# Nanobody mutants against an Actinomycetota protein

The target was the gamma-butyrobetaine hydroxylase-like N-terminal domain-containing protein from Actinomycetota.

Target sequence: MSPSASERQPDVTDITIERATMELRLEFDDGLSGTIGLTELRLNCPCATCRAARQAGRAPWPTSNSQQTLELTDASLVGAWGLGITWNDGHATGIYPFASLHDWIRLGRPGFTPDSGLGN

Starting nanobody, numbered sequentially along the chain: QVQLQESGGGLVQAGGSLRLSCAASGSTFSGYSFGWYRQAPGKEREFVAAIDIKGLTDYRDSVKGRFTISRDNAKNTVYLQMNSLKPEDTAVYYCAAKIGGYGGIKKYWGQGTQVTVSS

Here is the predicted structure of the unmutated complex.
């Protein structure tokens, strides 16, 4: 990391999966809160495979001709900085930095994982 | 619901060491990630260290190399070993636990333990 890590990184205090509306509701320790759609999370998965698909003009989901309703099957913590998501299509390689989710809510639009080697 | 109780705080001279403990009860310990946070008077609570369910650790830059977080799943206890303490480390230290799953991520707090570092 060439940029300093001295900036306060926002920390998540609650993530609730709202399955009826297909949304992730997030709360952060600085008081910011908001929602991100599950489909938007899947389509904007920051893993290398999904980034490559988007760069090639392809949607990273769905992965078959049969439409399945998208489900988040598990949410897990990665270190102190990230959210890991397992999807019902078997995809589980995306790690969403809390800072990226915070920016997404603050700006109202999806972001990508920074291209630094730190995975934030 | 997990319940967290910190201990091990106190008064220590600059350059000294303390080991904080966080005893967890009321739920399965091994499924939680843990963190230490601190709050000095008049300041915002700030992240200090974290350890996930696989033992991967992360630290605030200002404590790297001086503080070590660890967990003992057999004793349901998380530790913060604090070495080379500075007056700037004076704060109330809080243990926090996070757990993920089908319903999302939930975070729980302890009551805090005071650490005072005198020059």
């Amino acid at each position: 990391m060439s940029p300093s890590a001295s900036e306060r990184q926002p920390d998540v205090t609650d993530i609730t999966i709202e399955r009826a509306t297909m949304e992730l509701r997030l709360e952060f320790d600085d008081g910011l809160s908001g929602t991100i759609g599950l489909t938007e999370l899947r389509l904007n998965c920051p893993c290398a495979t999904c980034r490559a698909a988007r760069q090639a003009g392809r949607a990273p989901w769905p992965t078959s001709n049969s439409q399945q309703t998208l489900e988040l099957t598990d949410a897990s913590l990665v270190g102190a900085w990230g959210l890991g998501i397992t999807w019902n299509d078997g995809h589980a390689t995306g790690i969403y930095p809390f800072a990226s989710l915070h920016d997404w809510i603050r700006l109202g639009r999806p972001g990508f994982t920074p291209d630094s080697g730190l995975g934030n | 619901q997990v319940q967290l109780q910190e201990s091990g705080g106190g008064l220590v001279q600059a350059g000294g060491s303390l080991r904080l403990s966080c005893a967890a009860s009321g739920s399965t310990f091994s499924g939680y990630s843990f963190g230490w946070y601190r709050q000095a008077p008049g300041k915002e609570r700030e992240f200090v260290a974290a350890i996930d369910i696989k033992g991967l650790t992360d630290y605030r830059d200002s404590v790297k190399g001086r503080f070590t977080i660890s967990r003992d799943n057999a004793k349901n206890t998380v530790y913060l070993q604090m070495n080379s303490l500075k007056p700037e480390d004076t704060a109330v230290y809080y243990c926090a636990a996070k757990i993920g799953g089908y319903g999302g991520i939930k975070k729980y707090w302890g009551q805090g333990t005071q650490v005072t570092v005198s020059s």

All structures and effects on binding were computed rather than measured.

## Mutant 1: S33V

Applied to the starting binder, S33V was predicted to benefit binding. In CDR1, serine had only grazed target L77, whereas valine packed against L77 and A80, probably suiting this nonpolar patch better than a hydroxyl. This mutant became the parent.

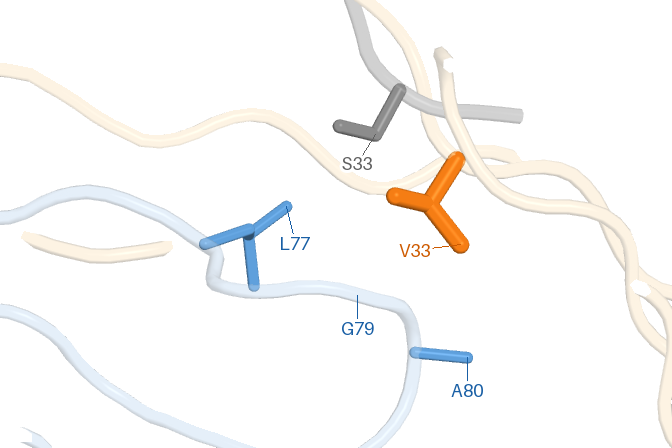
S33V with target L77, G79 and A80 (old side chain gray, new orange, target blue). Only one of the repeated predictions is pictured each time, with dashes for its possible hydrogen bonds; only those that persist from model to model count as bonds in the text.

## Mutant 2: A50M+D58E+K98F+G103H

In the screen, A50M+D58E+K98F+G103H was predicted to weaken binding. In CDR2, M50 packed against target G79 and A80, and E58 hydrogen-bonded to the A80 backbone. In CDR3, H103 paired backbones with target I17, while K98F traded a salt bridge to target D11 for packing on L77, which binder V33 lost. The losses may have outweighed the gains, and the parent was kept.

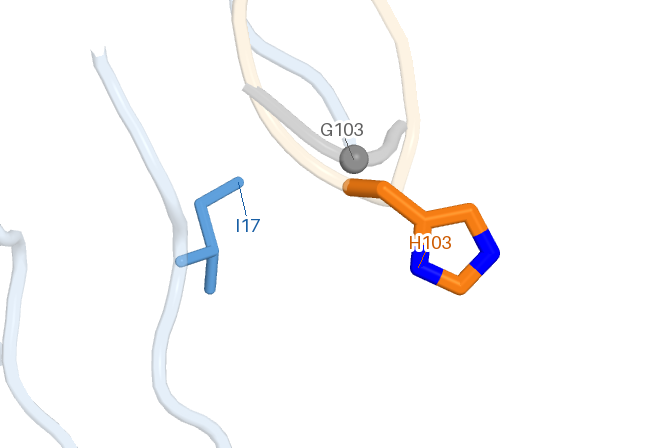
G103H with target I17.

## Mutant 3: D52G+D58S+I99P+I105W

With D52G+D58S+I99P+I105W, predicted binding went down sharply, and no reliable complex emerged. In the parent, which was retained, D52 lay against target G79, and I105 nestled among target I15, A75, S76, L77 and L83. Tryptophan may have been too large there, or proline may have distorted CDR3.

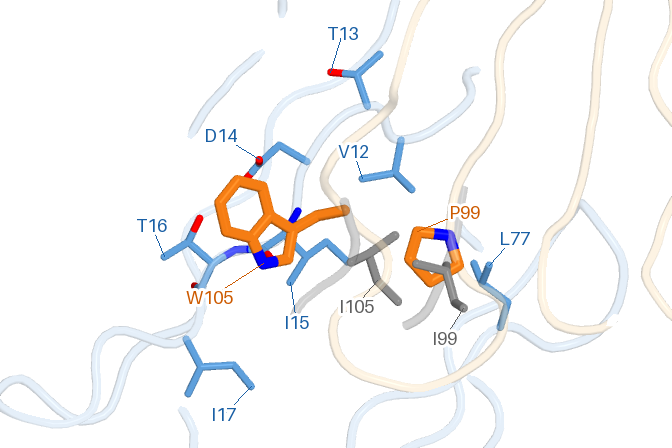
I105W and I99P on the parent's pose, with target V12 through I17 and L77.

## Mutant 4: G101D+G103D+K106R+K107R

After G101D+G103D+K106R+K107R, predicted affinity was higher, and these CDR3 changes were carried forward. R106 and R107 kept the lysines' salt bridges to target D14 and D11, respectively. Binder D103, R106 and R107 added hydrogen bonds to the backbones of target I17, I15 and T13, suggesting a closer fit along that strand. The pose shifted: binder position 101 lost its bond to target A75, while binder Y32 gained one.

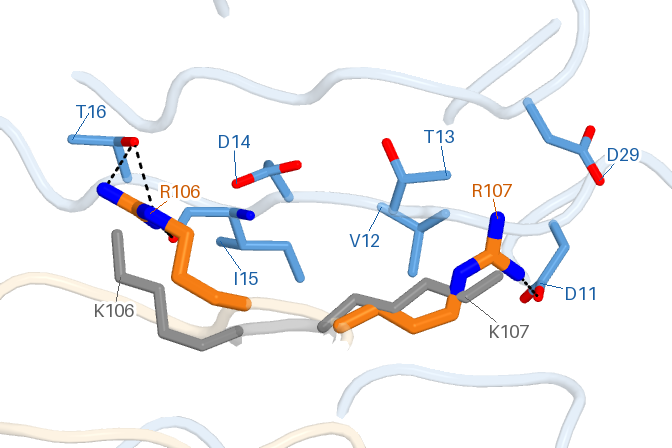
K106R and K107R with target D11 through T16 and D29.

## Mutant 5: A50Y+D52L+Y102W+I105F

With A50Y+D52L+Y102W+I105F, the complex was expected to form far less readily, so the parent stayed. Binder D52 had hydrogen-bonded to target G79 and binder Y102 to target R19, while I105 had packed against target I15 and L77. The mutant could not be placed with confidence, perhaps because of the added bulk.

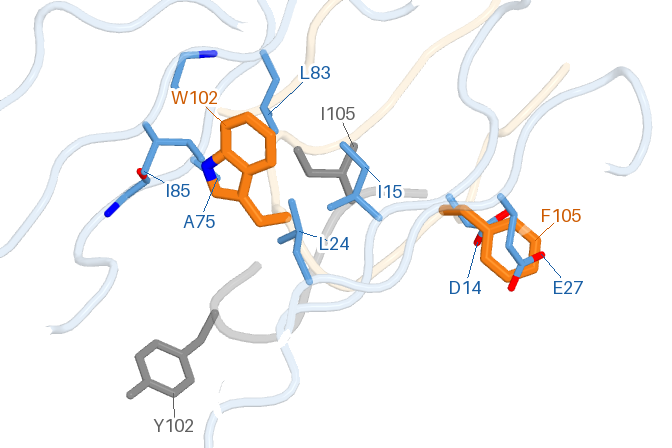
Y102W and I105F on the parent's pose, with target residues including I15, A75 and L83.

## Mutant 6: D58E+K98L+Y102E

The D58E+K98L+Y102E mutant's predicted affinity sank far below the parent's, and it was dropped. Binder L98 kept its packing on target V12 and L77 but lacked lysine's bridge to D11. Binder E102 held target R19 only through a backbone hydrogen bond, without tyrosine's packing, and E58 merely brushed target S2 and R8. Binder Y32 and D52 also lost hydrogen bonds, so the cause could have been shared.

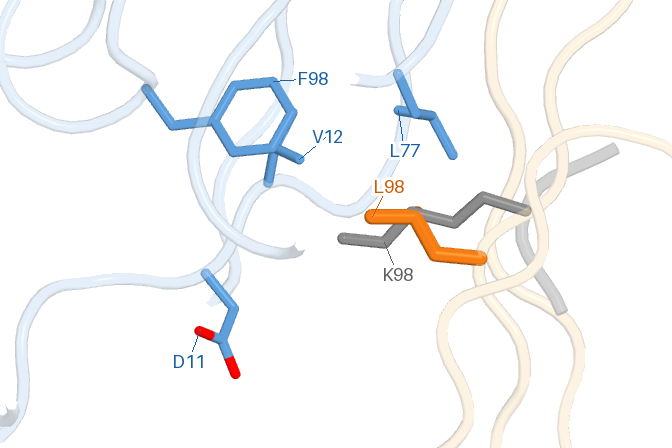
K98L with target D11, V12, L77 and F98.

## Mutant 7: I53S+G100R+G104T

Applied to the parent, I53S+G100R+G104T was predicted to be beneficial and was adopted. Where glycine had made no lasting contact, R100 formed a salt bridge with target D74 and hydrogen-bonded to the A75 backbone, despite the like charge of target R19 nearby. Binder T104 packed against target T16, and binder D103 gained a salt bridge to R19. S53 in CDR2 stayed off the interface. The new charge pairs plausibly outweighed hydrogen bonds lost elsewhere.

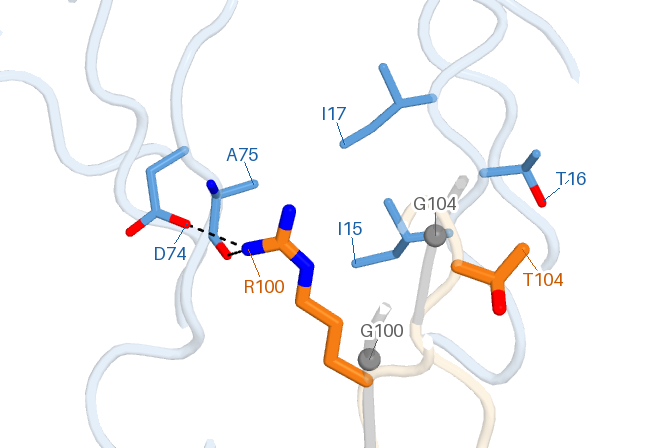
G104T and G100R with target I15, T16, I17, D74 and A75.

## Mutant 8: F34M+T57L+I99V+D101L

In the screen, F34M+T57L+I99V+D101L was predicted to strengthen binding, giving a new parent. None of these CDR positions touched the target consistently, before or after. Framework E44 gained a salt bridge to target R8, and binder T104 lost its packing on target T16. The contacts did not clearly explain the improvement.

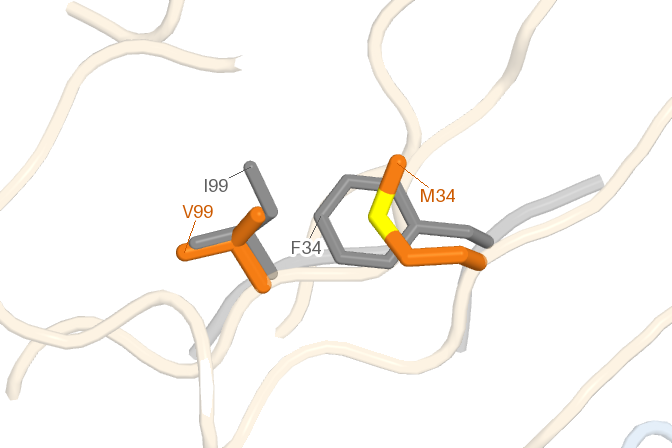
F34M and I99V, with no target residue near enough to draw.

## Mutant 9: V33S+D103G+R107K

With V33S+D103G+R107K, computed binding fell steeply, leaving no trustworthy pose, and the parent stood. These reversions removed the valine lying on target L77 and A80, the carboxylate paired with target R19, and the arginine bridging target D11 and D29. Any of them could have contributed.

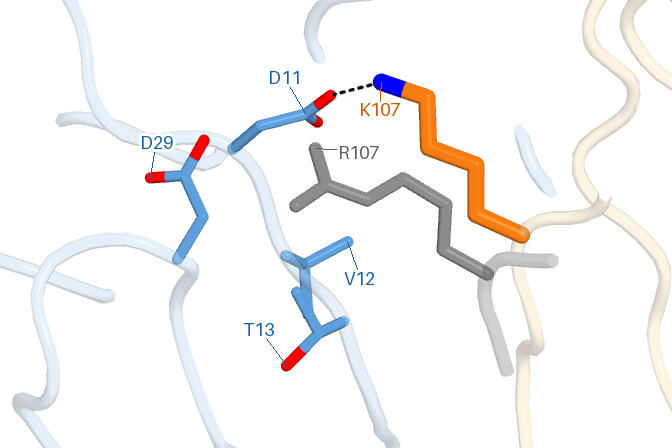
R107K with target D11, V12, T13 and D29.

## Mutant 10: D103K

After D103K, predicted affinity was much lower, with no dependable structure. The aspartate, which was retained, had packed against target I17 and formed a salt bridge with R19. Lysine probably turned that attraction into repulsion.

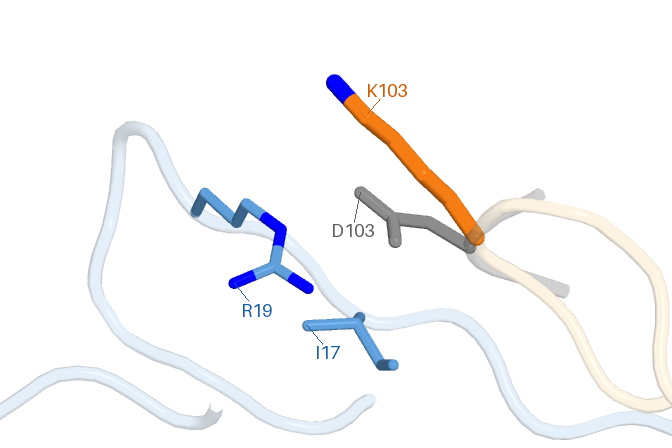
D103K with target I17 and R19.

## Mutant 11: K98E+R100K+I105K+R107F

With K98E+R100K+I105K+R107F, the complex was expected to form much less readily, and the mutant was discarded. Its pose was uncertain, but the parent suggested reasons: K98E and R107F removed positive partners of target D11, and I105K put a charge against nonpolar target I15 and L77. R100K preserved the charge facing target D74.

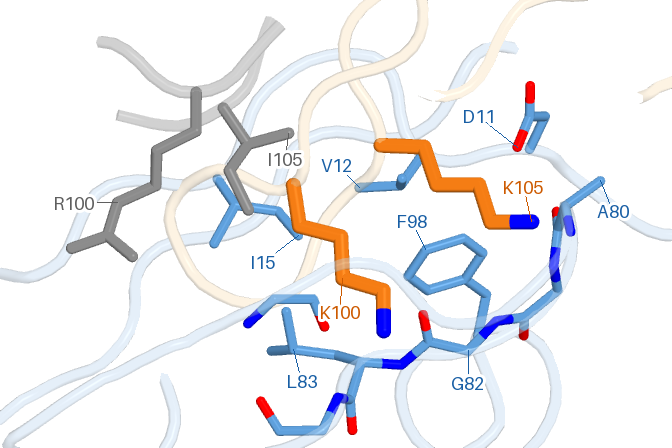
R100K and I105K on the parent's pose, with target residues including V12, I15 and L83.

## Mutant 12: L56I+R100Q+D103A

The L56I+R100Q+D103A mutant's modelled affinity fell far below the parent's, without a credible pose, and it was set aside. L56 in CDR2 had rested on target G79. Neutral side chains at binder positions 100 and 103 could not form the salt bridges to target D74 and R19, a likely cost.

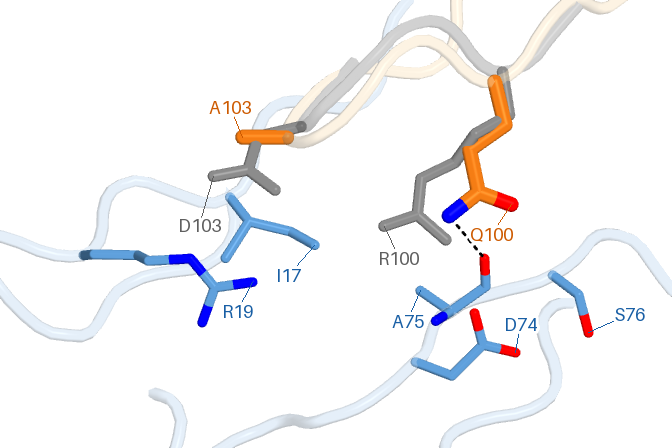
D103A and R100Q with target I17, R19, D74, A75 and S76.

## Mutant 13: K98L

Applied alone, K98L was predicted to be about neutral for binding, and the parent was kept. Leucine gave up the salt bridge to target D11 but extended its packing from target V12 to L77 and F98. Binder R107 lost its bridges to target D11 and D29 and bonded to the V12 backbone. Nonpolar contact apparently made up for the charge pairs, suggesting that K98L alone did not explain mutant 6.

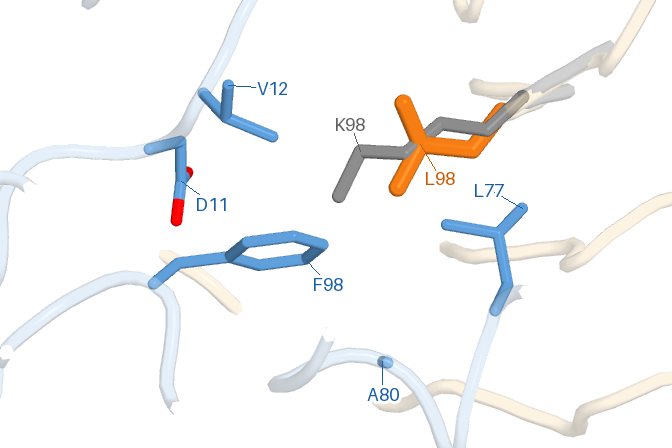
K98L with target D11, V12, L77, A80 and F98.

## Mutant 14: V33K

In the screen, V33K was predicted to weaken binding greatly, so valine stayed. Lysine lost the contact with target L77 and A80, probably because its charge was unsuited to that patch. The binder shifted, separating its Y37, E44 and D52 from their polar bonds with target D11, R8 and G79.

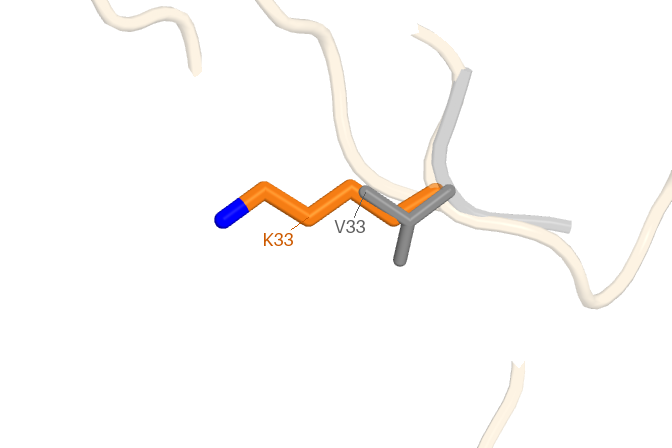
V33K with the parent laid onto the new pose and no target residue near enough to draw.

## Mutant 15: K98F+R106Y+R107K

With K98F+R106Y+R107K, predicted binding dropped sharply, and the parent remained. Binder F98 packed against target V12, L77 and A80, and binder Y106 against target D14, but the salt bridges at these positions disappeared. K107 still paired with target D11 but not D29, and framework Y37 lost its bond to D11. Aromatic packing seemingly could not offset so broad a loss of polar contacts.

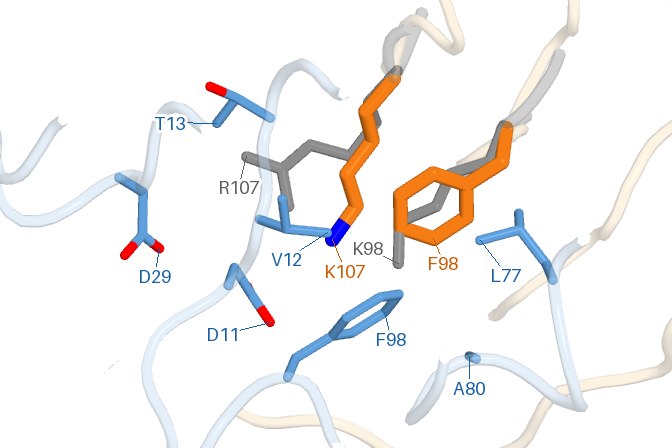
R107K and K98F with target residues including D11, D29, L77 and A80.

## Mutant 16: V33S+R100G+D103G+R107K

After V33S+R100G+D103G+R107K, computed affinity was far lower, and the changes were rejected. As with mutant 9, no convincing complex appeared. The same side chains facing target L77, R19 and D29 were replaced, now along with the partner of target D74, and the glycines may also have loosened CDR3.

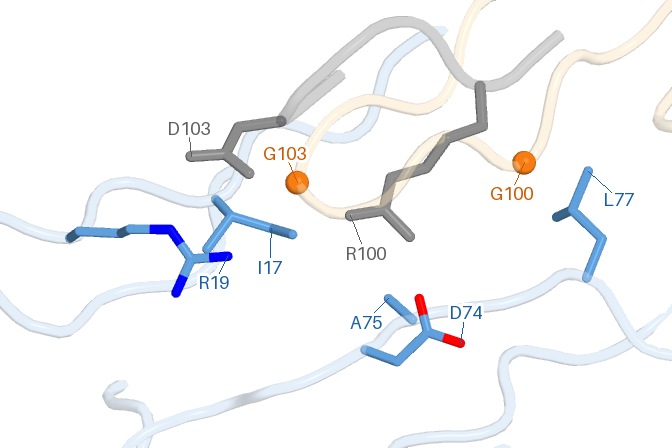
D103G and R100G on the parent's pose, with target I17, R19, D74, A75 and L77.

## Mutant 17: V33D+D52L+I105V+R106S

With V33D+D52L+I105V+R106S, the complex was predicted to form far less readily, and its geometry was unresolved. The changes put a charge by target L77, removed polar partners of target G79 and D14, and shortened the side chain against target I15. Their effects could not be separated, and none was kept.

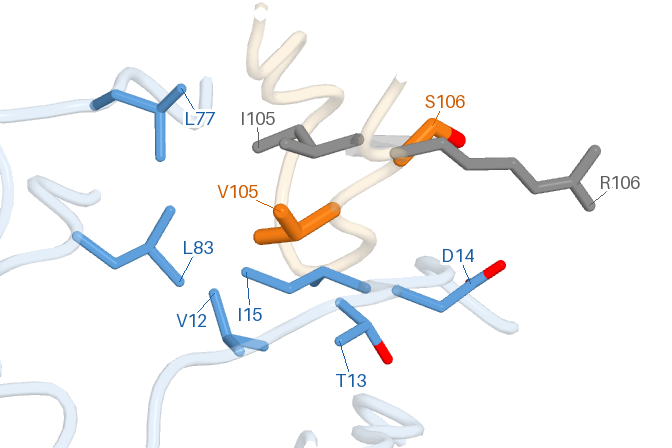
I105V and R106S on the parent's pose, with target V12 through I15, L77 and L83.

## Mutant 18: R107G

The R107G mutant's predicted affinity sank below the parent's, so arginine stayed. Glycine preserved the backbone hydrogen bond with target T13 but lost the packing on it and the salt bridges to target D11 and D29. Mutant 13 had tolerated losing those bridges, so the T13 packing may have mattered, or the compensation here was poorer.

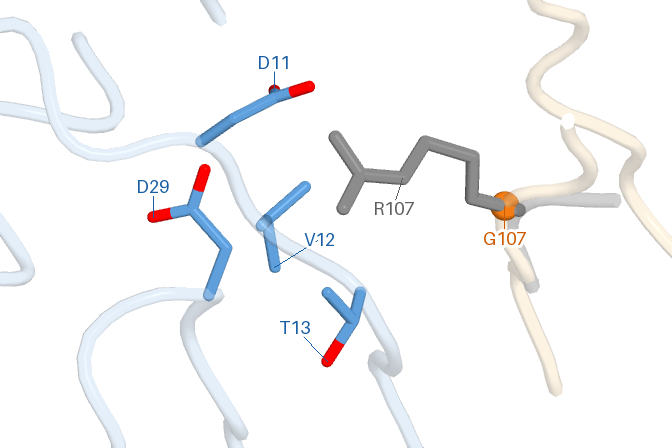
R107G with target D11, V12, T13 and D29.

## What the target wants from a binder

The best design was mutant 8, carrying S33V+F34M+I53S+T57L+I99V+G100R+G101L+G103D+G104T+K106R+K107R. It was predicted to bind far better than the starting nanobody, with a confidently modelled interface.

Final sequence: QVQLQESGGGLVQAGGSLRLSCAASGSTFSGYVMGWYRQAPGKEREFVAAIDSKGLLDYRDSVKGRFTISRDNAKNTVYLQMNSLKPEDTAVYYCAAKVRLYDTIRRYWGQGTQVTVSS

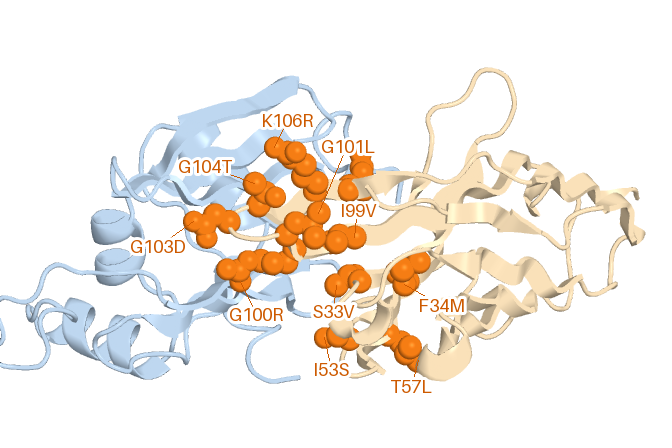
The final complex, with the target pale blue, the binder pale orange and side chains changed from the start as orange spheres.

The predictions favored a CDR3 whose backbone at 103, 105 and 107 paired with target I17, I15 and T13, flanked by complementary charges: binder D103 for target R19, R100 for target D74, R106 for target D14, and R107 for target D11 and D29. They also favored modest nonpolar side chains, with V33 against target L77 and A80 and I105 against target I15 and L77. Single changes supported binder V33, D103 and R107, while the other preferences rested on contacts and combined changes. Binder position 98 accepted lysine or leucine.

The predictions most directly disfavored lysine at binder position 33 or 103 and removal of the side chain at 107. Aromatic or charged residues at 105 also fared poorly, though they were tried only alongside other changes.